# A nanobody against a Deltaproteobacteria Hint domain protein

Target, a Hint domain-containing protein from a Deltaproteobacteria bacterium: MTTFARPPFAVARGTRRCMTGCLSGDSLIETVDGPLAIASLVGKSMPVLTRLPQHRIGFRLMTKTACAATGVPVVQVTFDNGQAVVVDRSHVFYAHGMVERPVESLRIDELLDTSFHFPAGYEFGRMDGSTEISAGGLRVQAIADAGTADVFTGIVNETGCYFATAGVLCKA

Starting nanobody (VHH): EVQLVESGGGQVETGGSLRLSCQASGSTSSIYIMAWFRQRPGKEREFVATIVVKDGETTYGSSVKGRFTISRDNAKSTVYLQMNSLKPEDTAVYYCYADRDGRLSWGQGTQVTVSS

In silico complex, binder last:
């Protein structure tokens, strides 16, 4: 370590939000009603796709969705499936073994634990046990500054997490 | 295992009402959500309504909000869909759905036909 690695401390010391797991408002999450923008859930109670014990997937109610912060720095995290999410730096993904991994400590090529995808254009049947589910995780391909955005989160009953439509498990 | 059986489908005129029932049997105590979905002719299956079993919280699809009401009778392990102000576009096969700890169950469906 050199003293000149200190500028990342300045990034890590950027204004902290009291919330974790915040996505830009246009970010899509998996719900019983298909992919929906997280901002569209403000004022609603909506069952969202989440990871349950023993590696199962199911729905739990997401409530109290709100704009957690306005105009904060965000990054775009791109995965090897060609999908991306836009998040603030305090947002938390999960690495292997459900280890929490804040975006600020995320590395290129890191493999994130648990993922869920629908194939492109396939929504029929995802609720009937015949839904094709990716068994692999997502590999981080790129992390890039994406300006500023309003960011959103809510409370997910029992699990505290939800799937973005990009396939990544996000901490609420 | 949970088995779901729908009933109450049929023909009705525009503006009419129907009540669908879905009875759950088997290992029903751990069901978190019961729901209705429908498949209109030539369309993908779409969300209609959900109810969270423990607290009764309901969620509706935008095309049915204000016209349809989901409810549950815990004593009978039965979920209902009260459909009012029916329109021809509500013609569909309606499916009951349950999520028991990630074990998803679907009924066989019941036909609803709304005539002009």

The site combines target strand residues M46, P47, L52 and R56 to L61 with loop residues V32, D33, S45, P119 to F124, N157 and E158. It offers exposed hydrophobic side chains, two arginines and backbone groups available for hydrogen bonding.

Every structure and every effect on binding described here comes from computation, not experiment. Numbering is sequential along each chain, with no antibody scheme applied. All replacements are in the binder, and each candidate is compared with the working design, the best one so far.

## CDR1, CDR3 and the strand around target R60

The first candidate is D101R/L104P in CDR3, where D101 forms a salt bridge with target R60 and L104 rests against target M127. Predicted affinity falls sharply, and the starting design stays. No reliable pose emerges. Arginine could repel the former salt-bridge partner, while proline restricts the backbone and removes its amide hydrogen.

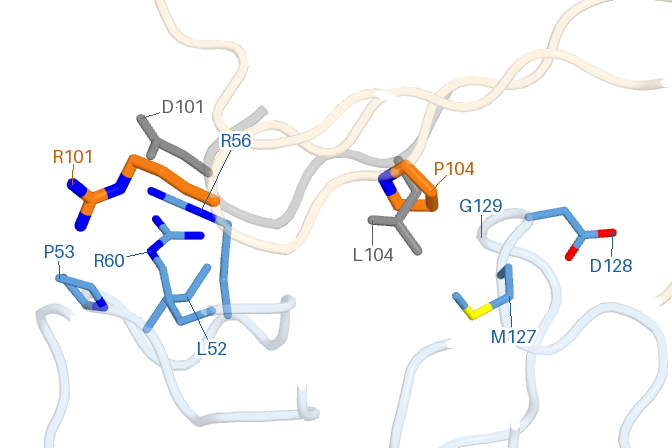
L104P/D101R overlaid on the earlier pose near target R56, R60 and M127, with old side chains gray, new ones orange and target residues blue. The close-ups each come from a single predicted structure, whose polar contacts are dashed; some don't hold up in repeat predictions, and the text doesn't count them.

Y32K/T50I changes both CDR1 and CDR2. Y32 lies against target F59, R60 and E158 and hydrogen-bonds to N157 and the L61 backbone; T50 contacts target V32 and P47. The pair is predicted to bind far worse and is dropped. Its placement is uncertain, but lysine would supply neither the tyrosine's flat ring nor its hydroxyl.

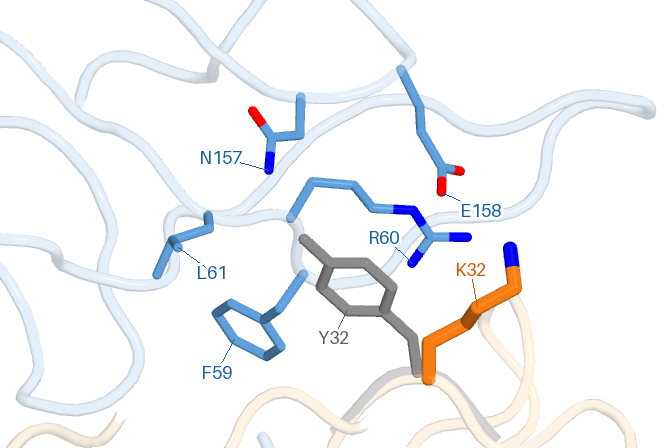
Y32K overlaid on the earlier pose beside target F59, R60 and L61.

D99E/L104F replaces an aspartate that hydrogen-bonds to the backbone of target F59, along with the leucine against target M127. Predicted affinity rises, and this becomes the working design. E99 forms a salt bridge with target R60, and F104 meets target G58, Y122 and F124, though binder Y32 loses its bond to target N157. The glutamate's longer reach and the ring's broader surface may both contribute.

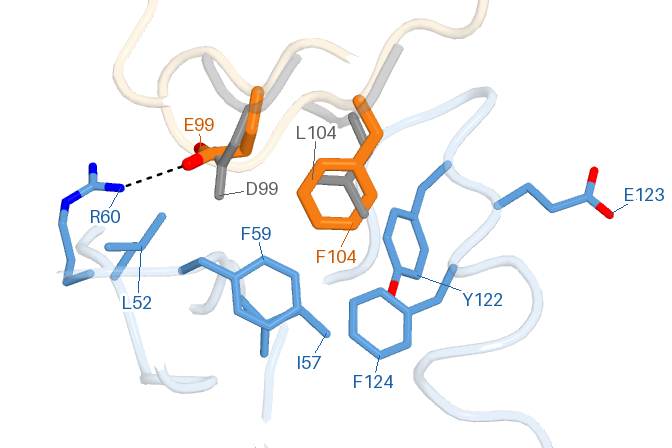
L104F/D99E among target F59, R60, Y122 and F124.

Next is I33L/D101R. I33 contacts target P47, while D101 now only grazes target L52 and R56. Predicted affinity is essentially unchanged, so neither replacement is kept. L33 and R101 make the same contacts as their predecessors. With E99 paired to target R60, the charge at 101 may matter less, which would make this an imperfect test of the earlier D101R.

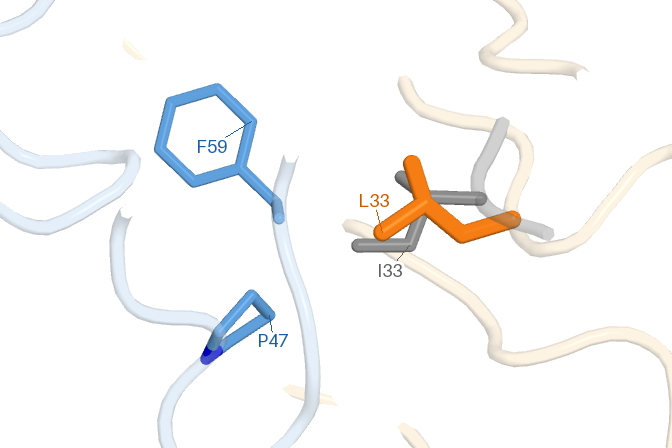
I33L beside target P47 and F59.

## The CDR3 turn near target L52 and R56

In D55G/G102E, the CDR2 aspartate has no consistent target contact, and the glycine just brushes target L52, I57 and P119. The change is expected to reduce affinity greatly and is set aside. The complex cannot be placed with confidence. A side chain at 102 may crowd the turn or cost it a conformation that glycine allows.

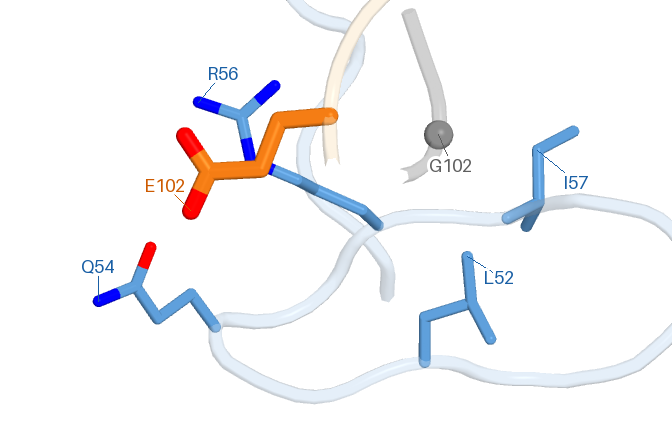
G102E overlaid on the earlier pose near target L52, R56 and I57.

D101S/R103E alters the lightly engaged D101 and an arginine close to the like charge of target R56. This candidate is predicted to bind much worse and is discarded. It yields no dependable pose, and the earlier contacts do not explain why, since the charge reversal should relieve a repulsion.

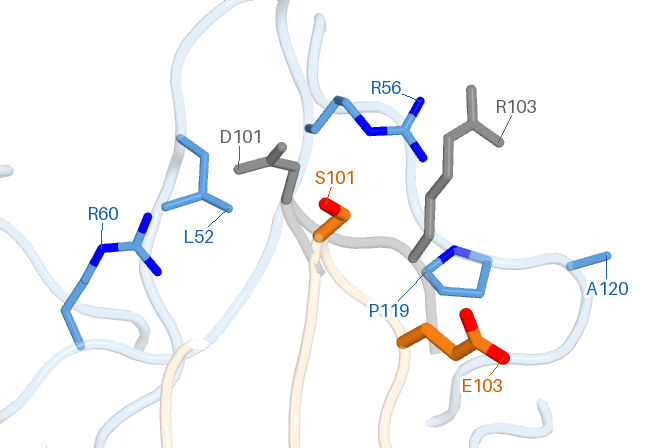
R103E/D101S near target L52, R56 and R60.

I33M/G102R pairs a change at the isoleucine against target P47 with another at the turn's glycine. Predicted affinity drops steeply, leaving the working design in place. Again the pose is unresolved. Both charges at 102 have now accompanied large losses, suggesting a problem of fit, although each came with a second replacement.

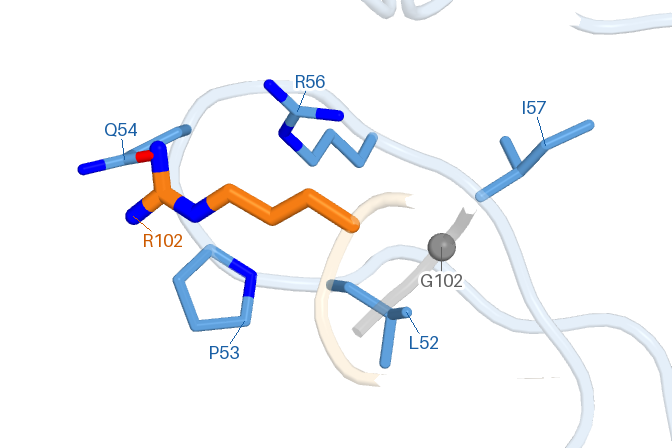
G102R overlaid on the earlier pose near target L52, R56 and I57.

## CDR2 and the surface around binder position 104

E57L/F104Y replaces a glutamate lying against target S45 and L61 and the ring that meets target G58, Y122 and F124. A large fall in affinity is predicted, and the pair is rejected. No trustworthy pose is available. The added hydroxyl may be hard to accommodate in a nonpolar contact, but L57 could also be responsible.

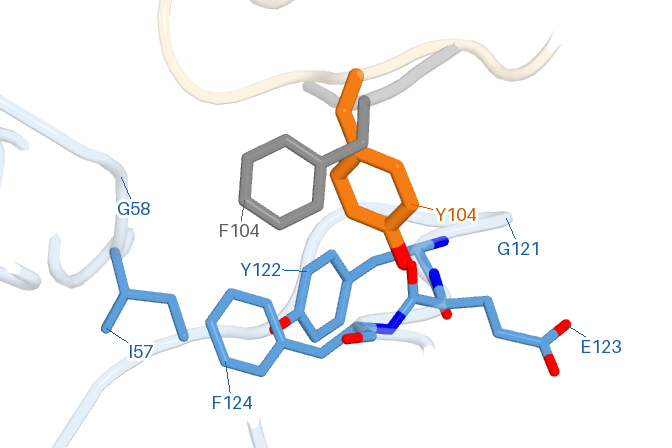
F104Y overlaid on the earlier pose near target G58, Y122 and F124.

T50V/E57T stays within CDR2, where T50 touches target V32 and E57 touches target S45 and L61. It is expected to enhance affinity, and both replacements are carried forward. V50 contacts target P47, which binder I33 and T59 no longer do, and T57 retains target L61. Trading a hydroxyl for a methyl at 50 and removing a charge at 57 plausibly suit these hydrophobic partners.

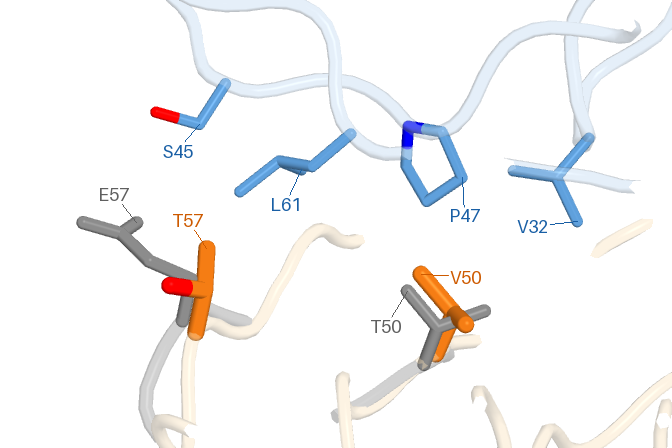
E57T/T50V with target V32, S45, P47 and L61.

The next candidate is T59I/F104L. T59 contacts target M46 and hydrogen-bonds to the S45 backbone. F104 now lies against target G58, F59, M127 and G129, with a backbone hydrogen bond to the last. Predicted affinity falls, so the working design stands. I59 touches target S45, M46 and P47 but has no hydroxyl to bond with, and L104 merely skims target E123. Binder F37 gains target V32, apparently too little to compensate.

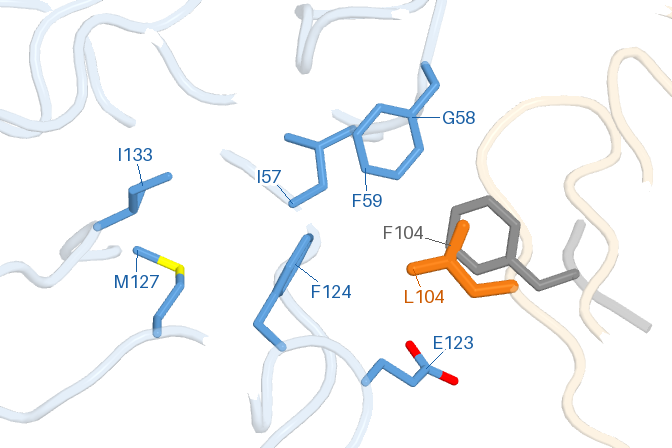
F104L near target G58, F59, E123 and M127.

## Backbone hydrogen bonds along the target strand

Y32T/D101H changes a tyrosine that covers target F59 and R60 and bonds to the L61 backbone, plus an aspartate whose own backbone bonds to target R56. It is predicted to bind far worse and is not kept. The pose is uncertain, but threonine is probably too short to reproduce the tyrosine's contacts.

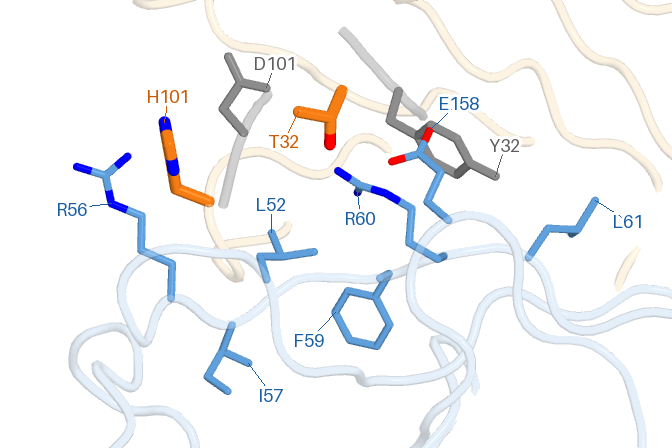
Y32T/D101H near target R56, F59, R60 and L61.

For D55E/G102Y, the original contacts are faint: D55 with target L61, and G102 with target L52 and R56 to G58. Predicted affinity declines, and the candidate is dropped. E55 bonds to target N157 and Y102 lies against target L52, P53 and R56, yet binder D101 loses its backbone bond to R56. The added bulk may shift the turn at a cost greater than the new contacts repay.

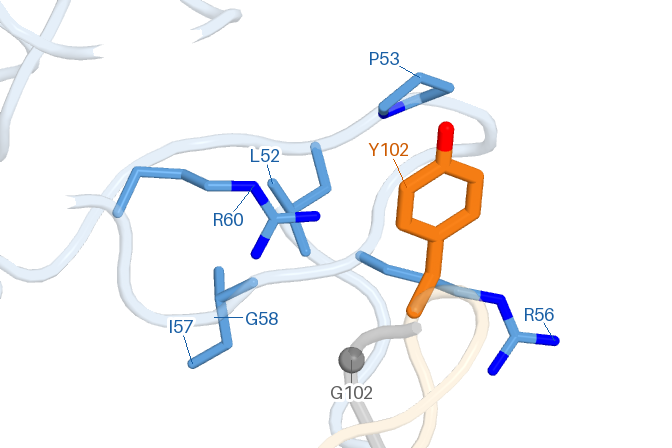
G102Y beside target L52, P53 and R56.

## Around target P47, F59 and F124

V50T/F104G replaces the valine against target P47 and removes the ring spanning target G58, F59, M127 and G129. This is expected to reduce affinity severely, and it goes no further. No credible pose is found. Glycine probably leaves a hydrophobic gap and loosens CDR3.

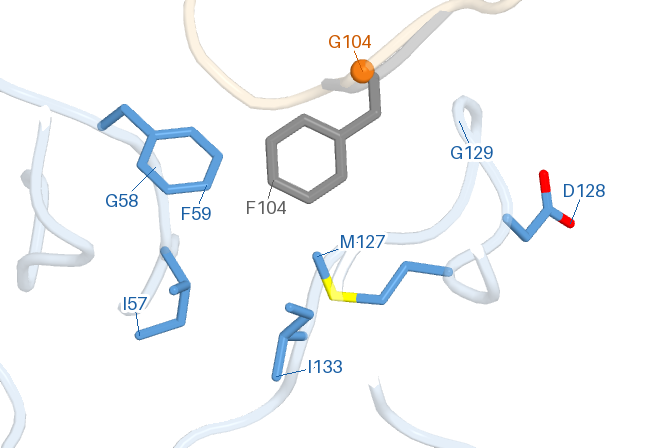
F104G overlaid on the earlier pose near target G58, F59 and M127.

Y97F/R103K makes two conservative CDR3 changes, at a tyrosine touching target F124 and the arginine near target R56. The pair is predicted to bind better and becomes the working design. F97 contacts both target F59 and F124, while K103 still faces a like charge. Elsewhere, binder F37 gains target V32, binder V52 gains target L61, and binder R45 forms a salt bridge with target E123. Losing the hydroxyl may let the ring settle between the two phenylalanines, though the lysine's share cannot be separated.

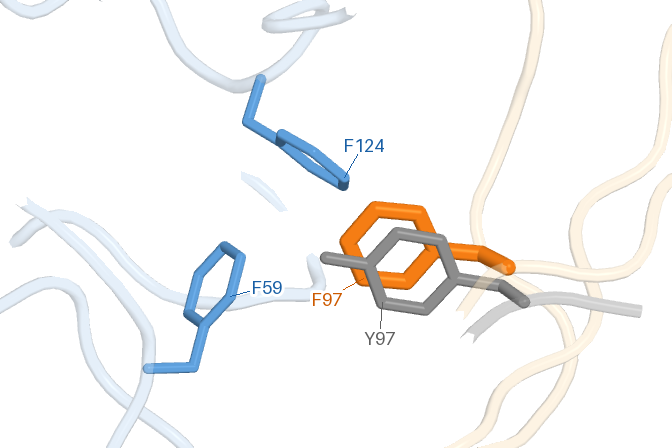
Y97F beside target F59 and F124.

V50T/F104L revisits the valine against target P47 and the ring, which now contacts target G58, F59, P119, G121, Y122 and F124. Predicted affinity falls, and neither replacement is adopted. T50 keeps target P47 and binder T59 gains it, but L104 retains only target P119. Binder F37 and F97 lose target F124, and the salt bridge to target E123 disappears. Leucine seems too small to support this aromatic cluster.

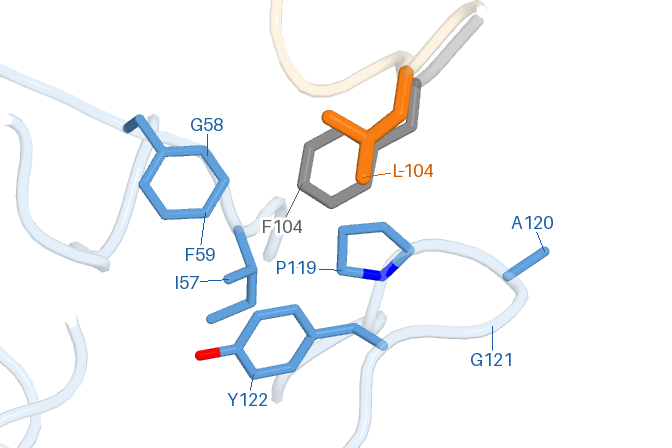
F104L near target G58, F59, P119 and Y122.

V50T/F97Y puts hydroxyls back at positions contacting target P47 and target F59 and F124, respectively. It is predicted to bind worse, so the working design is retained. T50 shifts to target V32, leaving P47 to binder I33 and T59, and Y97 only grazes target F59. Binder I33 and E99 lose, respectively, a contact and a backbone hydrogen bond with that phenylalanine, and the bridge to target E123 is gone. The extra polarity probably fits these surfaces poorly.

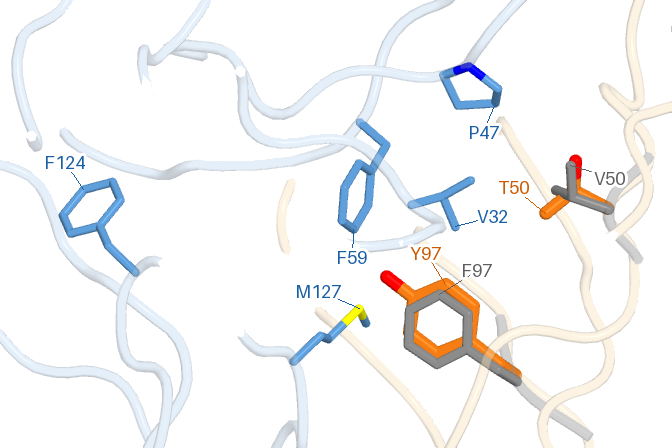
F97Y/V50T with target V32, P47, F59 and F124.

## What the target wants from a binder

The best design overall carries T50V/E57T/Y97F/D99E/R103K/L104F. It has a confidently modelled interface and is predicted to bind far better than the start.

Final nanobody: EVQLVESGGGQVETGGSLRLSCQASGSTSSIYIMAWFRQRPGKEREFVAVIVVKDGTTTYGSSVKGRFTISRDNAKSTVYLQMNSLKPEDTAVYYCFAERDGKFSWGQGTQVTVSS

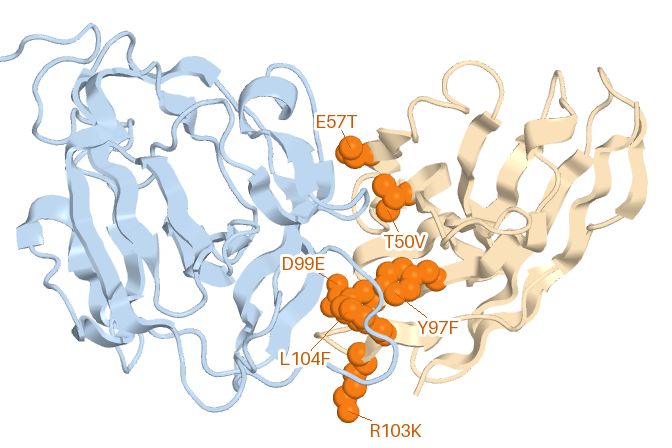
The final complex, with the target pale blue, the binder pale orange and side chains that differ from the start as orange spheres.

Replacements were made in pairs, so individual preferences remain inferences. The predictions favor an aromatic core around target F59 and F124, with phenylalanine at binder 97 and 104, supported by framework F37 and W106. Along the target strand, they favor binder Y32 bonding to the L61 backbone and E99 engaging both the F59 backbone and R60. Binder R45 adds a salt bridge to target E123.

In CDR2, the models prefer compact, uncharged side chains: valine at 50 against target P47, threonine at 57 against target L61, and threonine at 59 bonding to the target S45 backbone. In the CDR3 turn, they favor glycine at 102 and a positive residue at 103, despite nearby target R56.

The predictions argue against losing the ring at 32 or 104, adding hydroxyls at 50, 97 or 104, and placing a large side chain at 102, even one that makes new contacts.